# Designing a minibinder against an MmcQ/YjbR family protein

The target was a putative DNA-binding protein from bacteria, a member of the MmcQ/YjbR family.

Target sequence: MSALDTLLAHALTYPEAWEDHPWGETVVKVRQKIFVFLGREAGEGCHVTVKLPRSGPFALDMPNVAATGYGLGRAGWVTAKFAAGEDVPLDLLRGWVKESYQAVAPKKLATLLGA

Starting binder, 94 residues: GEEEEEAEALRKFFRENDSEELRKMMETVGEESTLEQLLEFLRALKEKGFPEKIVEEFEKMFEEAEEDGDLSEAVAAFLILLQARAEAAASDDD

Co-folded model of the target and the binder:
């Protein structure tokens, strides 16, 4: 099971999460809002884009993480890119998906994640 | 289908325009942008050959999102999807 498949499955465990493929990009939404973007790169790599209002500064210190382009870094979006064969820190990324869900989802649904 | 047709139209747009100029243009808007700024941005994209059908769809989507209080999320999704298509188009050249 690929890292992307693992992250997708994880994202789909959140309340009212559902998968969509706008313009060939794999995303997971809560209601009509996207909280994670998952993509394969040419050359067998991949990328993950999430909104990290808390972990963003820490994430941006990592060499393969950058503020999401087109100015979205101002809103807390970061993109992590992994080359083919590169280790993917799945425990860390699952935590980032949770943070992104909490940032994007309606408050009452985010509360269901539990304290 | 329609998703494939839209993806191909976007691929053509990004191939026909200078990628650095487009990147700078895309960075002039964001989650903090007003509806008027976003509509002006879509018109600018249309002038550069962006698919008119997609422009019209996003004009409606942004107008509805503004009314519903969800404009910032609609903008974020739009720009992230465009960035993914721009990067896909650049990779095809390599």
């Amino acid at each position: 099971m690929s890292a992307l498949d693992t992250l997708l499955a994880h994202a789909l465990t959140y309340p009212e999460a559902w998968e969509d493929h706008p313009w060939g990009e794999t995303v997971v939404k809560v209601r009509q809002k996207i909280f994670v973007f998952l993509g394969r790169e040419a050359g067998e790599g991949c990328h993950v884009t999430v909104k990290l209002p808390r972990s963003g500064p820490f994430a941006l210190d990592m060499p393969n993480v950058a503020a999401t382009g087109y100015g979205l870094g101002r809103a807390g979006w970061v993109t992590a890119k992994f080359a083919a064969g590169e280790d993917v820190p799945l425990d860390l990324l699952r935590g980032w998906v949770k943070e992104s869900y909490q940032a994007v989802a309606p408050k009452k649904l985010a509360t269901l994640l539990g304290a | 289908g329609e998703e494939e047709e839209e993806a191909e139209a976007l691929r053509k747009f990004f191939r026909e325009n200078d990628s650095e100029e487009l990147r700078k243009m895309m960075e002039t808007v964001g989650e903090e942008s007003t509806l008027e700024q976003l509509l002006e941005f879509l018109r600018a994209l249309k002038e550069k050959g962006f698919p008119e059908k997609i422009v019209e769809e996003f004009e409606k989507m942004f107008e509805e999102a503004e009314e519903d209080g969800d404009l910032s999320e609609a903008v974020a999704a739009f720009l992230i999807l465009l960035q993914a298509r721009a990067e896909a188009a650049a990779s095809d050249d390599d």

The target's site comprised strands bearing Lys33, Ile34, Phe37, Lys51 and Trp77, a loop carrying Trp23 and Glu25, and a stretch running from Tyr70 to Arg74. The starting binder met it mainly through helix 5, with further contacts from helices 1, 2 and 4.

All structures and shifts in binding described here were computed, and none was checked by experiment. Each round altered the reference, the best design up to that point. Residues belong to the binder unless marked as the target's.

## Helix 5 and the target's strands

Round 1 combined E73D, A77S and A86L, and the design was predicted to bind more tightly. Asp73 stayed beside target Lys33 and added a salt bridge to target Lys51. Ser77 kept alanine's contact with target Ile34 while hydrogen bonding to its backbone, and Leu86 rested against target Tyr70, which alanine had only grazed. These gains plausibly outweighed Gln83's lost hydrogen bond to the backbone of target Gly69. All three changes entered the reference.

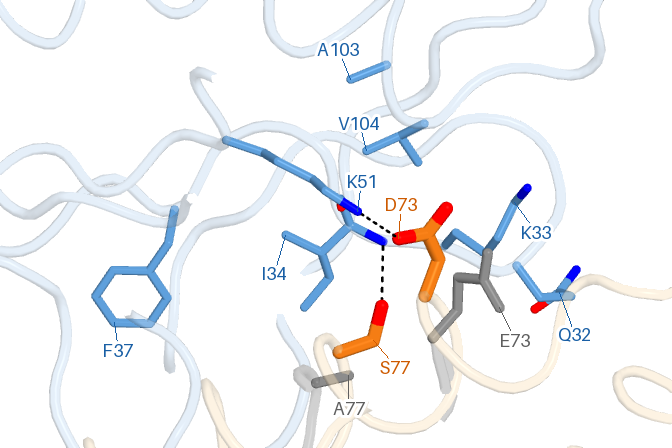
E73D and A77S near target Lys33, Ile34 and Lys51, with old side chains in gray, new ones in orange and target residues in blue. Each close-up shows one of several predicted models, with close polar atoms joined by dashes; only those that persist from model to model count as bonds in the text.

In round 2, A76S and F78N were predicted to weaken binding greatly. Ala76 had lain against target Trp77, and Phe78 against target Trp23. The variant could not be placed reliably on the target, perhaps because polar groups suited these aromatic surfaces poorly. Both changes were dropped.

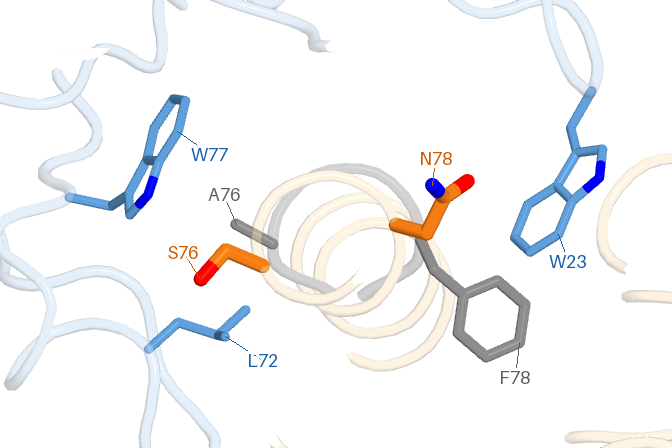
A76S and F78N with target Trp23, Leu72 and Trp77.

With G30D, E31I, S77D and L81F in round 3, the modelled interaction got much weaker, and no dependable arrangement emerged. Gly30 had made no lasting contact, but Glu31 had formed a salt bridge with target Lys51 and a hydrogen bond with target Trp77, both impossible for isoleucine. Aspartate brought charge to the spot beside target Ile34, and phenylalanine added bulk where Leu81 had fitted among target Pro22, Trp23, Glu25 and Ile34. Any of these could have contributed, and none was kept.

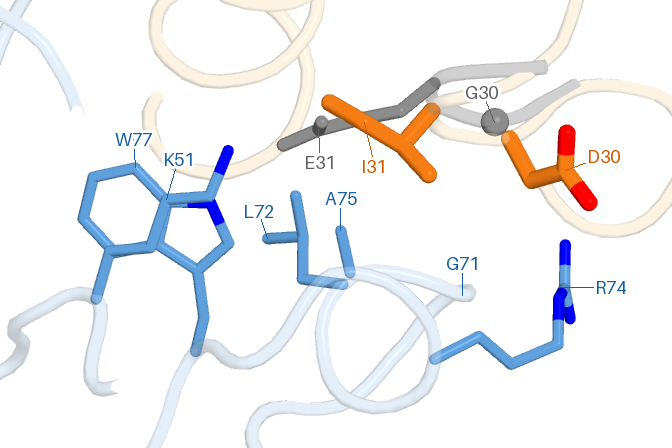
E31I and G30D near target Lys51, Arg74 and Trp77, with the variant laid onto the earlier design's pose.

Round 4 tried S77W and L86F, a pair expected to hurt binding badly. Aromatic rings replaced the serine at target Ile34 and the leucine at target Tyr70, leaving the binder's placement uncertain. Tryptophan may have been too large to sit so near the target's backbone. The reference stood.

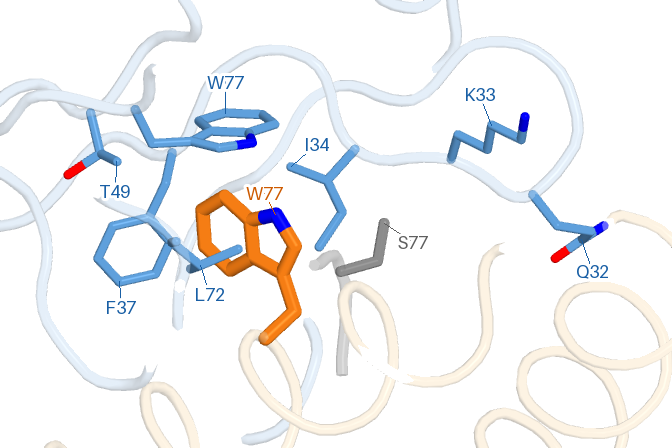
S77W among target Lys33, Ile34, Phe37 and Trp77.

The round 5 variant, carrying A74V, S77V, L79R and A84V, was predicted to bind far more weakly and was discarded. It had no trustworthy docked structure. Branched valines, which favor helices less than alanine does, replaced small residues facing target Lys33, Ile34 and Phe37. Arginine also put a charge where Leu79 had met target Leu72, so crowding and lost hydrophobic contact were both possible causes.

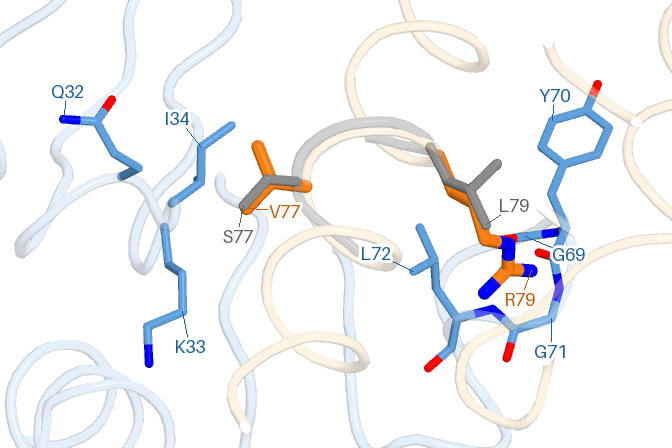
S77V and L79R near target Ile34, Tyr70 and Leu72, with the variant superimposed on the earlier design's pose.

Round 6 introduced E6D, F78L, L79A and L86M, which together were predicted to weaken binding. Leu78 and Ala79 still reached target Trp23 and Leu72, respectively, but with smaller side chains. Met86 only brushed target Tyr70, and Asp6 lost glutamate's faint contact with target Trp23. Ser77 and Ala84 also slipped from target Ile34 and Phe37, suggesting a looser fit overall. The changes were not retained.

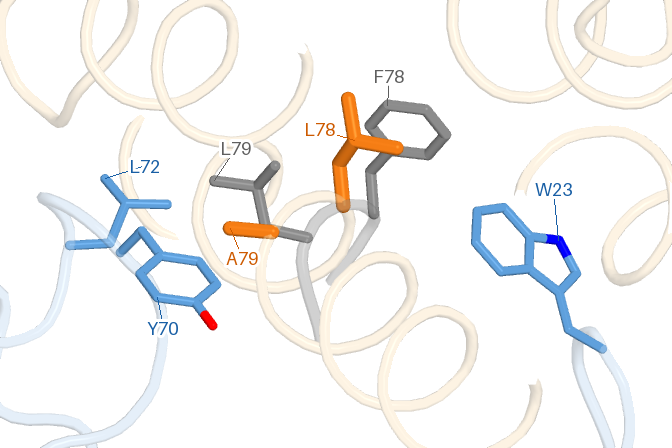
L79A and F78L beside target Trp23, Tyr70 and Leu72.

## Around target Glu25 and Trp23

In round 7, E27R, S72E, Q83G and A84R made the modelled interaction stronger. Ala84 had simply touched target Glu25 and Phe37, whereas Arg84 formed salt bridges with target Glu25 and Glu41 and hydrogen bonded to target His47. Arg27 settled against target Tyr70 as positions 83 and 86 largely gave up that ring, and Glu72 came just within reach of target Ala75. Matching a long cation to an acidic patch was the likeliest benefit, though it was not tested alone. All four changes were carried forward.

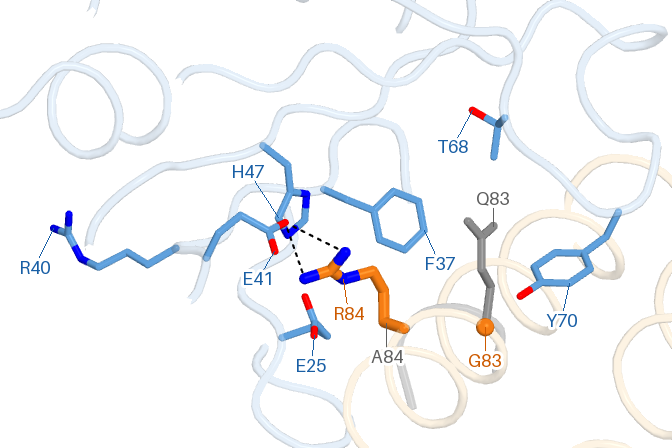
A84R and Q83G with target Glu25, Glu41, His47 and Tyr70.

F78Y, I80H, L81Q and R85Q followed in round 8 and were predicted to weaken binding severely, with no convincing complex. Ile80 had nestled among target Phe37, Thr68, Leu72 and Trp77, and Leu81 had joined target Phe37 to the Trp23 loop. Making both polar probably disrupted the hydrophobic center. The variant also added a hydroxyl to Phe78 and removed the charge that paired Arg85 with target Glu25. It was set aside.

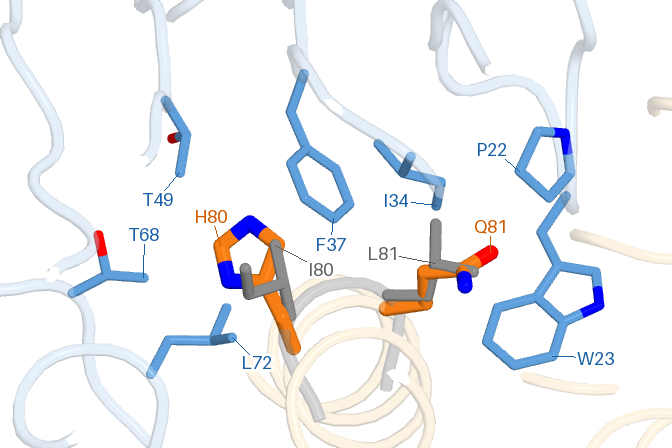
I80H and L81Q among target Pro22, Trp23, Phe37 and Leu72.

Round 9, with E3Q, A7G and R85Q, left predicted binding about the same. Gln3 made a new hydrogen bond to the backbone of target Trp23, and Gly7 grazed that residue. Gln85 traded arginine's salt bridge for hydrogen bonds to target Glu25 and the Trp23 backbone. The lost charge pair, or glycine's tendency to loosen a helix, may have offset the gains. The reference did not change.

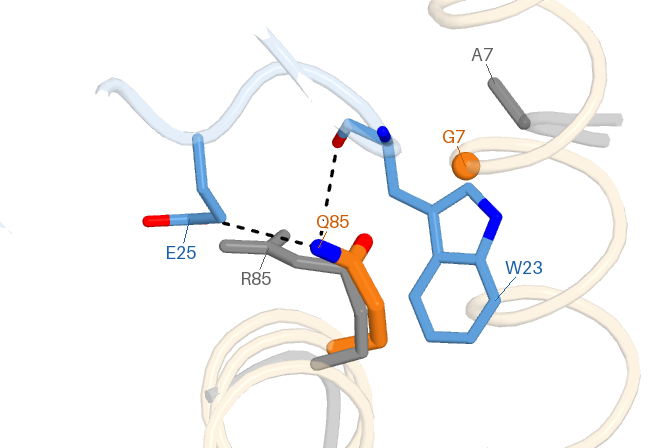
R85Q and A7G near target Trp23 and Glu25.

Round 10 brought E3Q together with S19Q and E66D, and this set was expected to help binding. Gln3 again donated a hydrogen bond to the backbone of target Trp23, something a charged glutamate side chain cannot do, and Glu6 gained a hydrogen bond to the same residue. Positions 19 and 66 stayed clear of the target, so Gln3 offered the most direct explanation, although indirect effects remained possible. This became the reference.

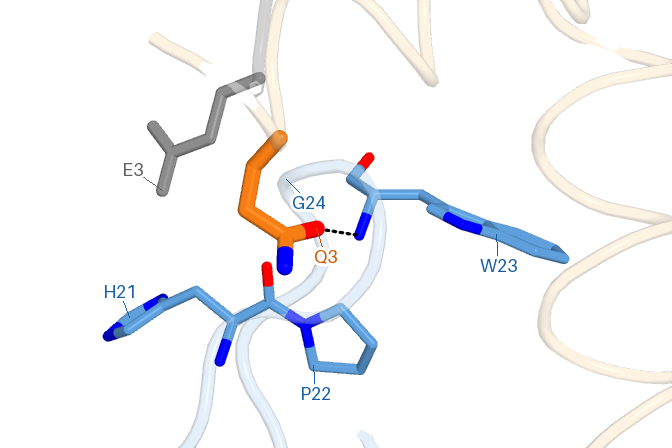
E3Q beside target His21, Pro22, Trp23 and Gly24.

## The face opposite target Leu72 and Trp77

For E31P, L79V and I80V in round 11, the prediction was much weaker binding. Val80 kept target Phe37 and Leu72 but no longer reached target Thr68 or Trp77. Val79 added a contact with target Tyr70, and Pro31 lay against target Gly71, Leu72 and Ala75, closer than the loosely engaged glutamate. These additions apparently could not offset a less well filled center or possible proline strain in helix 2. None was adopted.

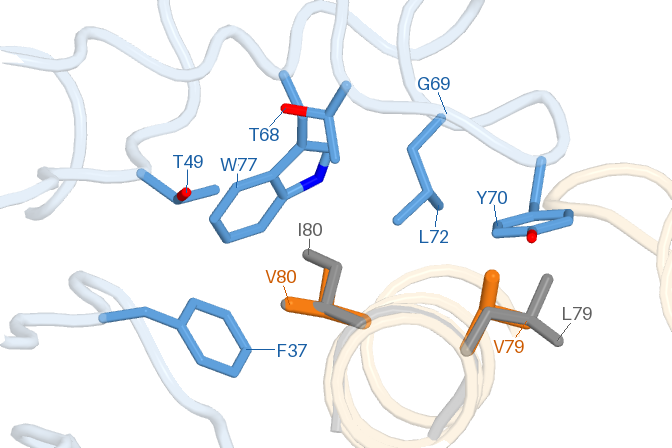
I80V and L79V with target Phe37, Thr68, Tyr70, Leu72 and Trp77.

Round 12 applied E31D, D70E, A76M and S77R, and the modelled interaction weakened sharply. Met76 touched target Ala75 instead of alanine's partners, target Leu72 and Trp77. Arg77 still met target Ile34 but brought positive charge against target Lys33, which kept a salt bridge with position 70 and lost the one with Asp73. Asp31 only skimmed target Arg74. Positions 76 and 77 seemed to have little room for long side chains, and the reference was kept.

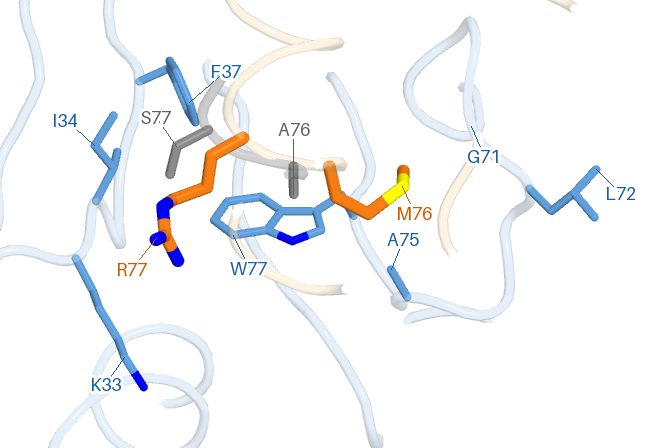
A76M and S77R near target Lys33, Ile34, Leu72, Ala75 and Trp77.

## The Trp23 loop and the interface rim

Round 13 paired R85Q with A88K and was predicted to strengthen binding. Gln85 gave up the salt bridge to target Glu25 and hydrogen bonded to the backbone of target Trp23. Lys88, one helical turn along, reached Glu25 where alanine had made no contact. This suggested that the pair gained a hydrogen bond while preserving a charge partner, which round 9 had not replaced. Both changes were kept.

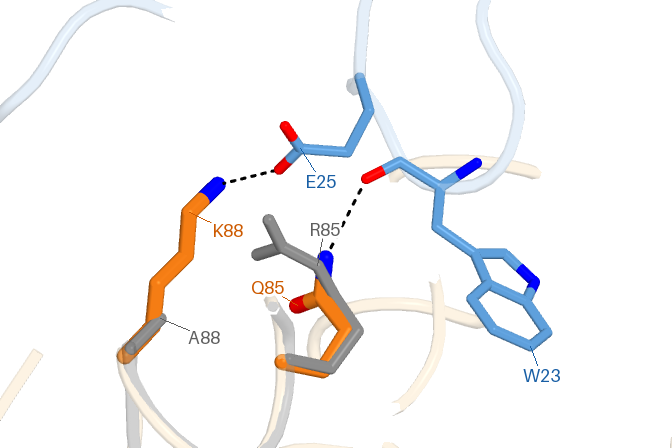
R85Q and A88K with target Trp23 and Glu25.

After E6I, R23K, F58T and E72R in round 14, the design was predicted to bind more tightly. Ile6 replaced a hydrogen bond to target Trp23 with nonpolar contact, a reasonable match for an indole ring. Yet Thr58 lost phenylalanine's contact with that ring, Ile54 drew away too, and Arg72 left target Ala75. Lys23, like arginine, only grazed target Tyr70. The contacts did not fully explain the gain, but all four changes joined the reference.

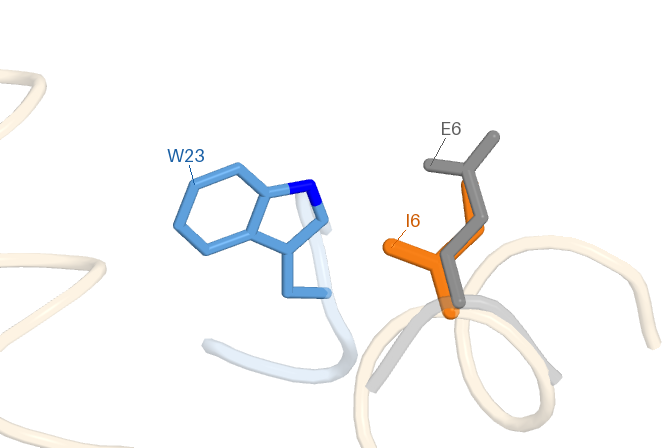
E6I next to target Trp23.

Round 15 tested Q3S, M26D, R84N and Q85K, which were expected to hurt binding considerably. Asn84 lost arginine's links to target Glu25, Glu41 and His47, and Ser3 lost hold of target Trp23. Asp26 exchanged methionine's contact with target Tyr70 for a salt bridge to target Arg74. Lys85 kept the bond to the target's Trp23 backbone but not to its Glu25. The new salt bridge seemed poor compensation for these losses, and the variant was dropped.

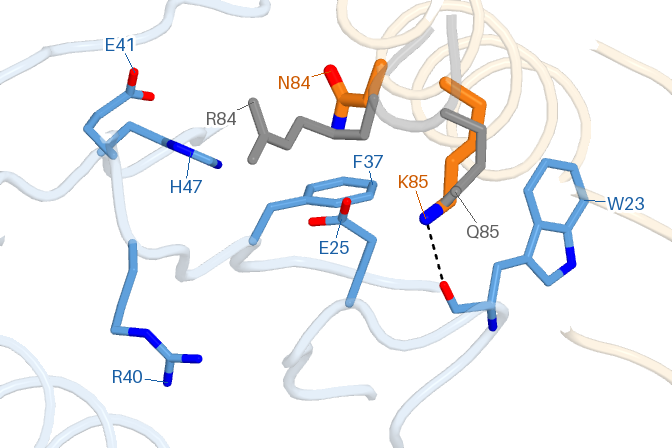
R84N and Q85K near target Trp23, Glu25, Glu41 and His47.

L10I, K60R and R72E in round 16 made no clear difference to the modelled interaction. Ile10 touched target Trp23 as leucine had, and position 60 remained off the interface. Glu72 regained target Ala75 while Glu31 lost target Gly71 and Arg74, apparently an even trade. The reference stayed as it was.

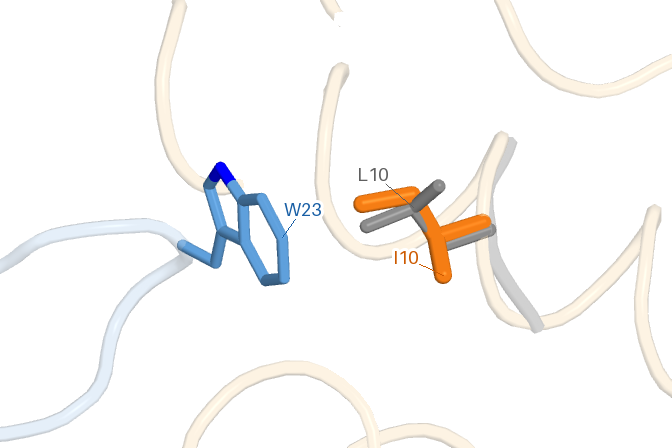
L10I beside target Trp23.

In round 17, A7V and E31D were predicted to weaken binding markedly. Val7 still touched target Trp23, but Gln3 lost its backbone hydrogen bond there, possibly because the extra bulk shifted helix 1. The shorter Asp31 made only glancing contact with target Arg74 and Ala75, where glutamate had rested against target Gly71 and Arg74. These modest shifts only partly explained so large a drop, and neither change was kept.

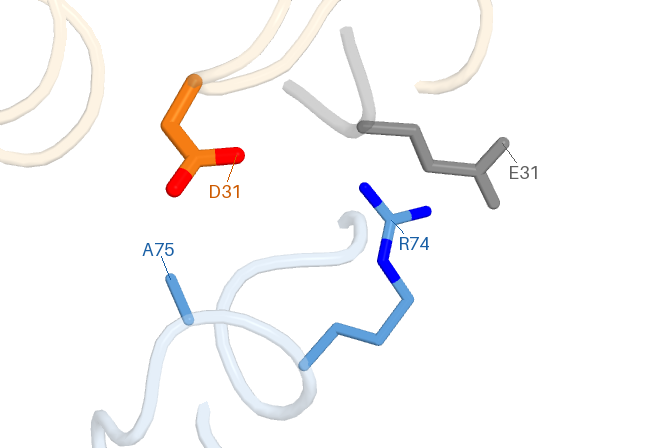
E31D near target Arg74 and Ala75, with the old binder laid onto the new pose.

## What the target favored

The best design was the reference from round 14, which accumulated the changes of rounds 1, 7, 10, 13 and 14. It was predicted to bind far more tightly than the start, with a confidently modelled interface.

Final binder: GEQEEIAEALRKFFRENDQEELKKMMRTVGEESTLEQLLEFLRALKEKGFPEKIVEETEKMFEEADEDGDLRDAVASFLILLGRQLEKAASDDD

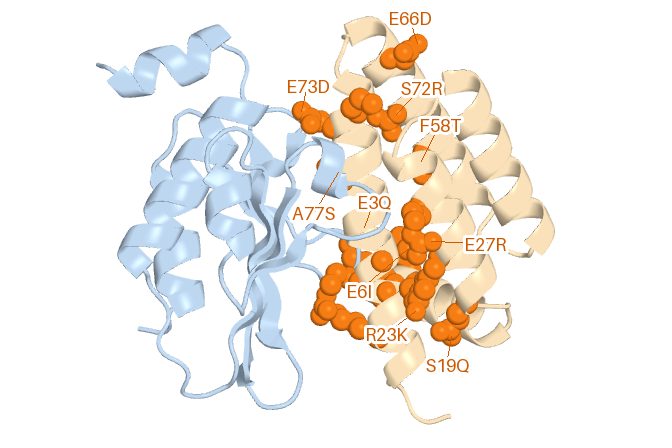
The whole final complex, with the target in pale blue, the binder in pale orange and side chains that differ from the start as orange spheres.

Because changes always came in groups, the preferences at single positions were inferred. The predictions favored a hydrophobic center on helix 5, with Ile80 and Leu81 over target Phe37, Leu79 against target Leu72, and small residues at 76 and 77. They also favored surrounding target Trp23 with nonpolar Ile6, Ala7, Leu10, Phe78 and Leu82, while Gln3 and Gln85 hydrogen bonded to its backbone. Met26 and Arg27 covered target Tyr70.

Around that center, the favored charges complemented the target's: Asp70 and Asp73 toward its Lys33 and Lys51, Arg84 toward its Glu25 and Glu41, and Lys88 toward its Glu25. The predictions argued against bulk or charge at 77, enlarging Ala76, making positions 78 to 81 polar or smaller, and giving up the long cation at 84. They also favored leaving Glu31 in place, since every variant that replaced it was predicted to bind much more weakly.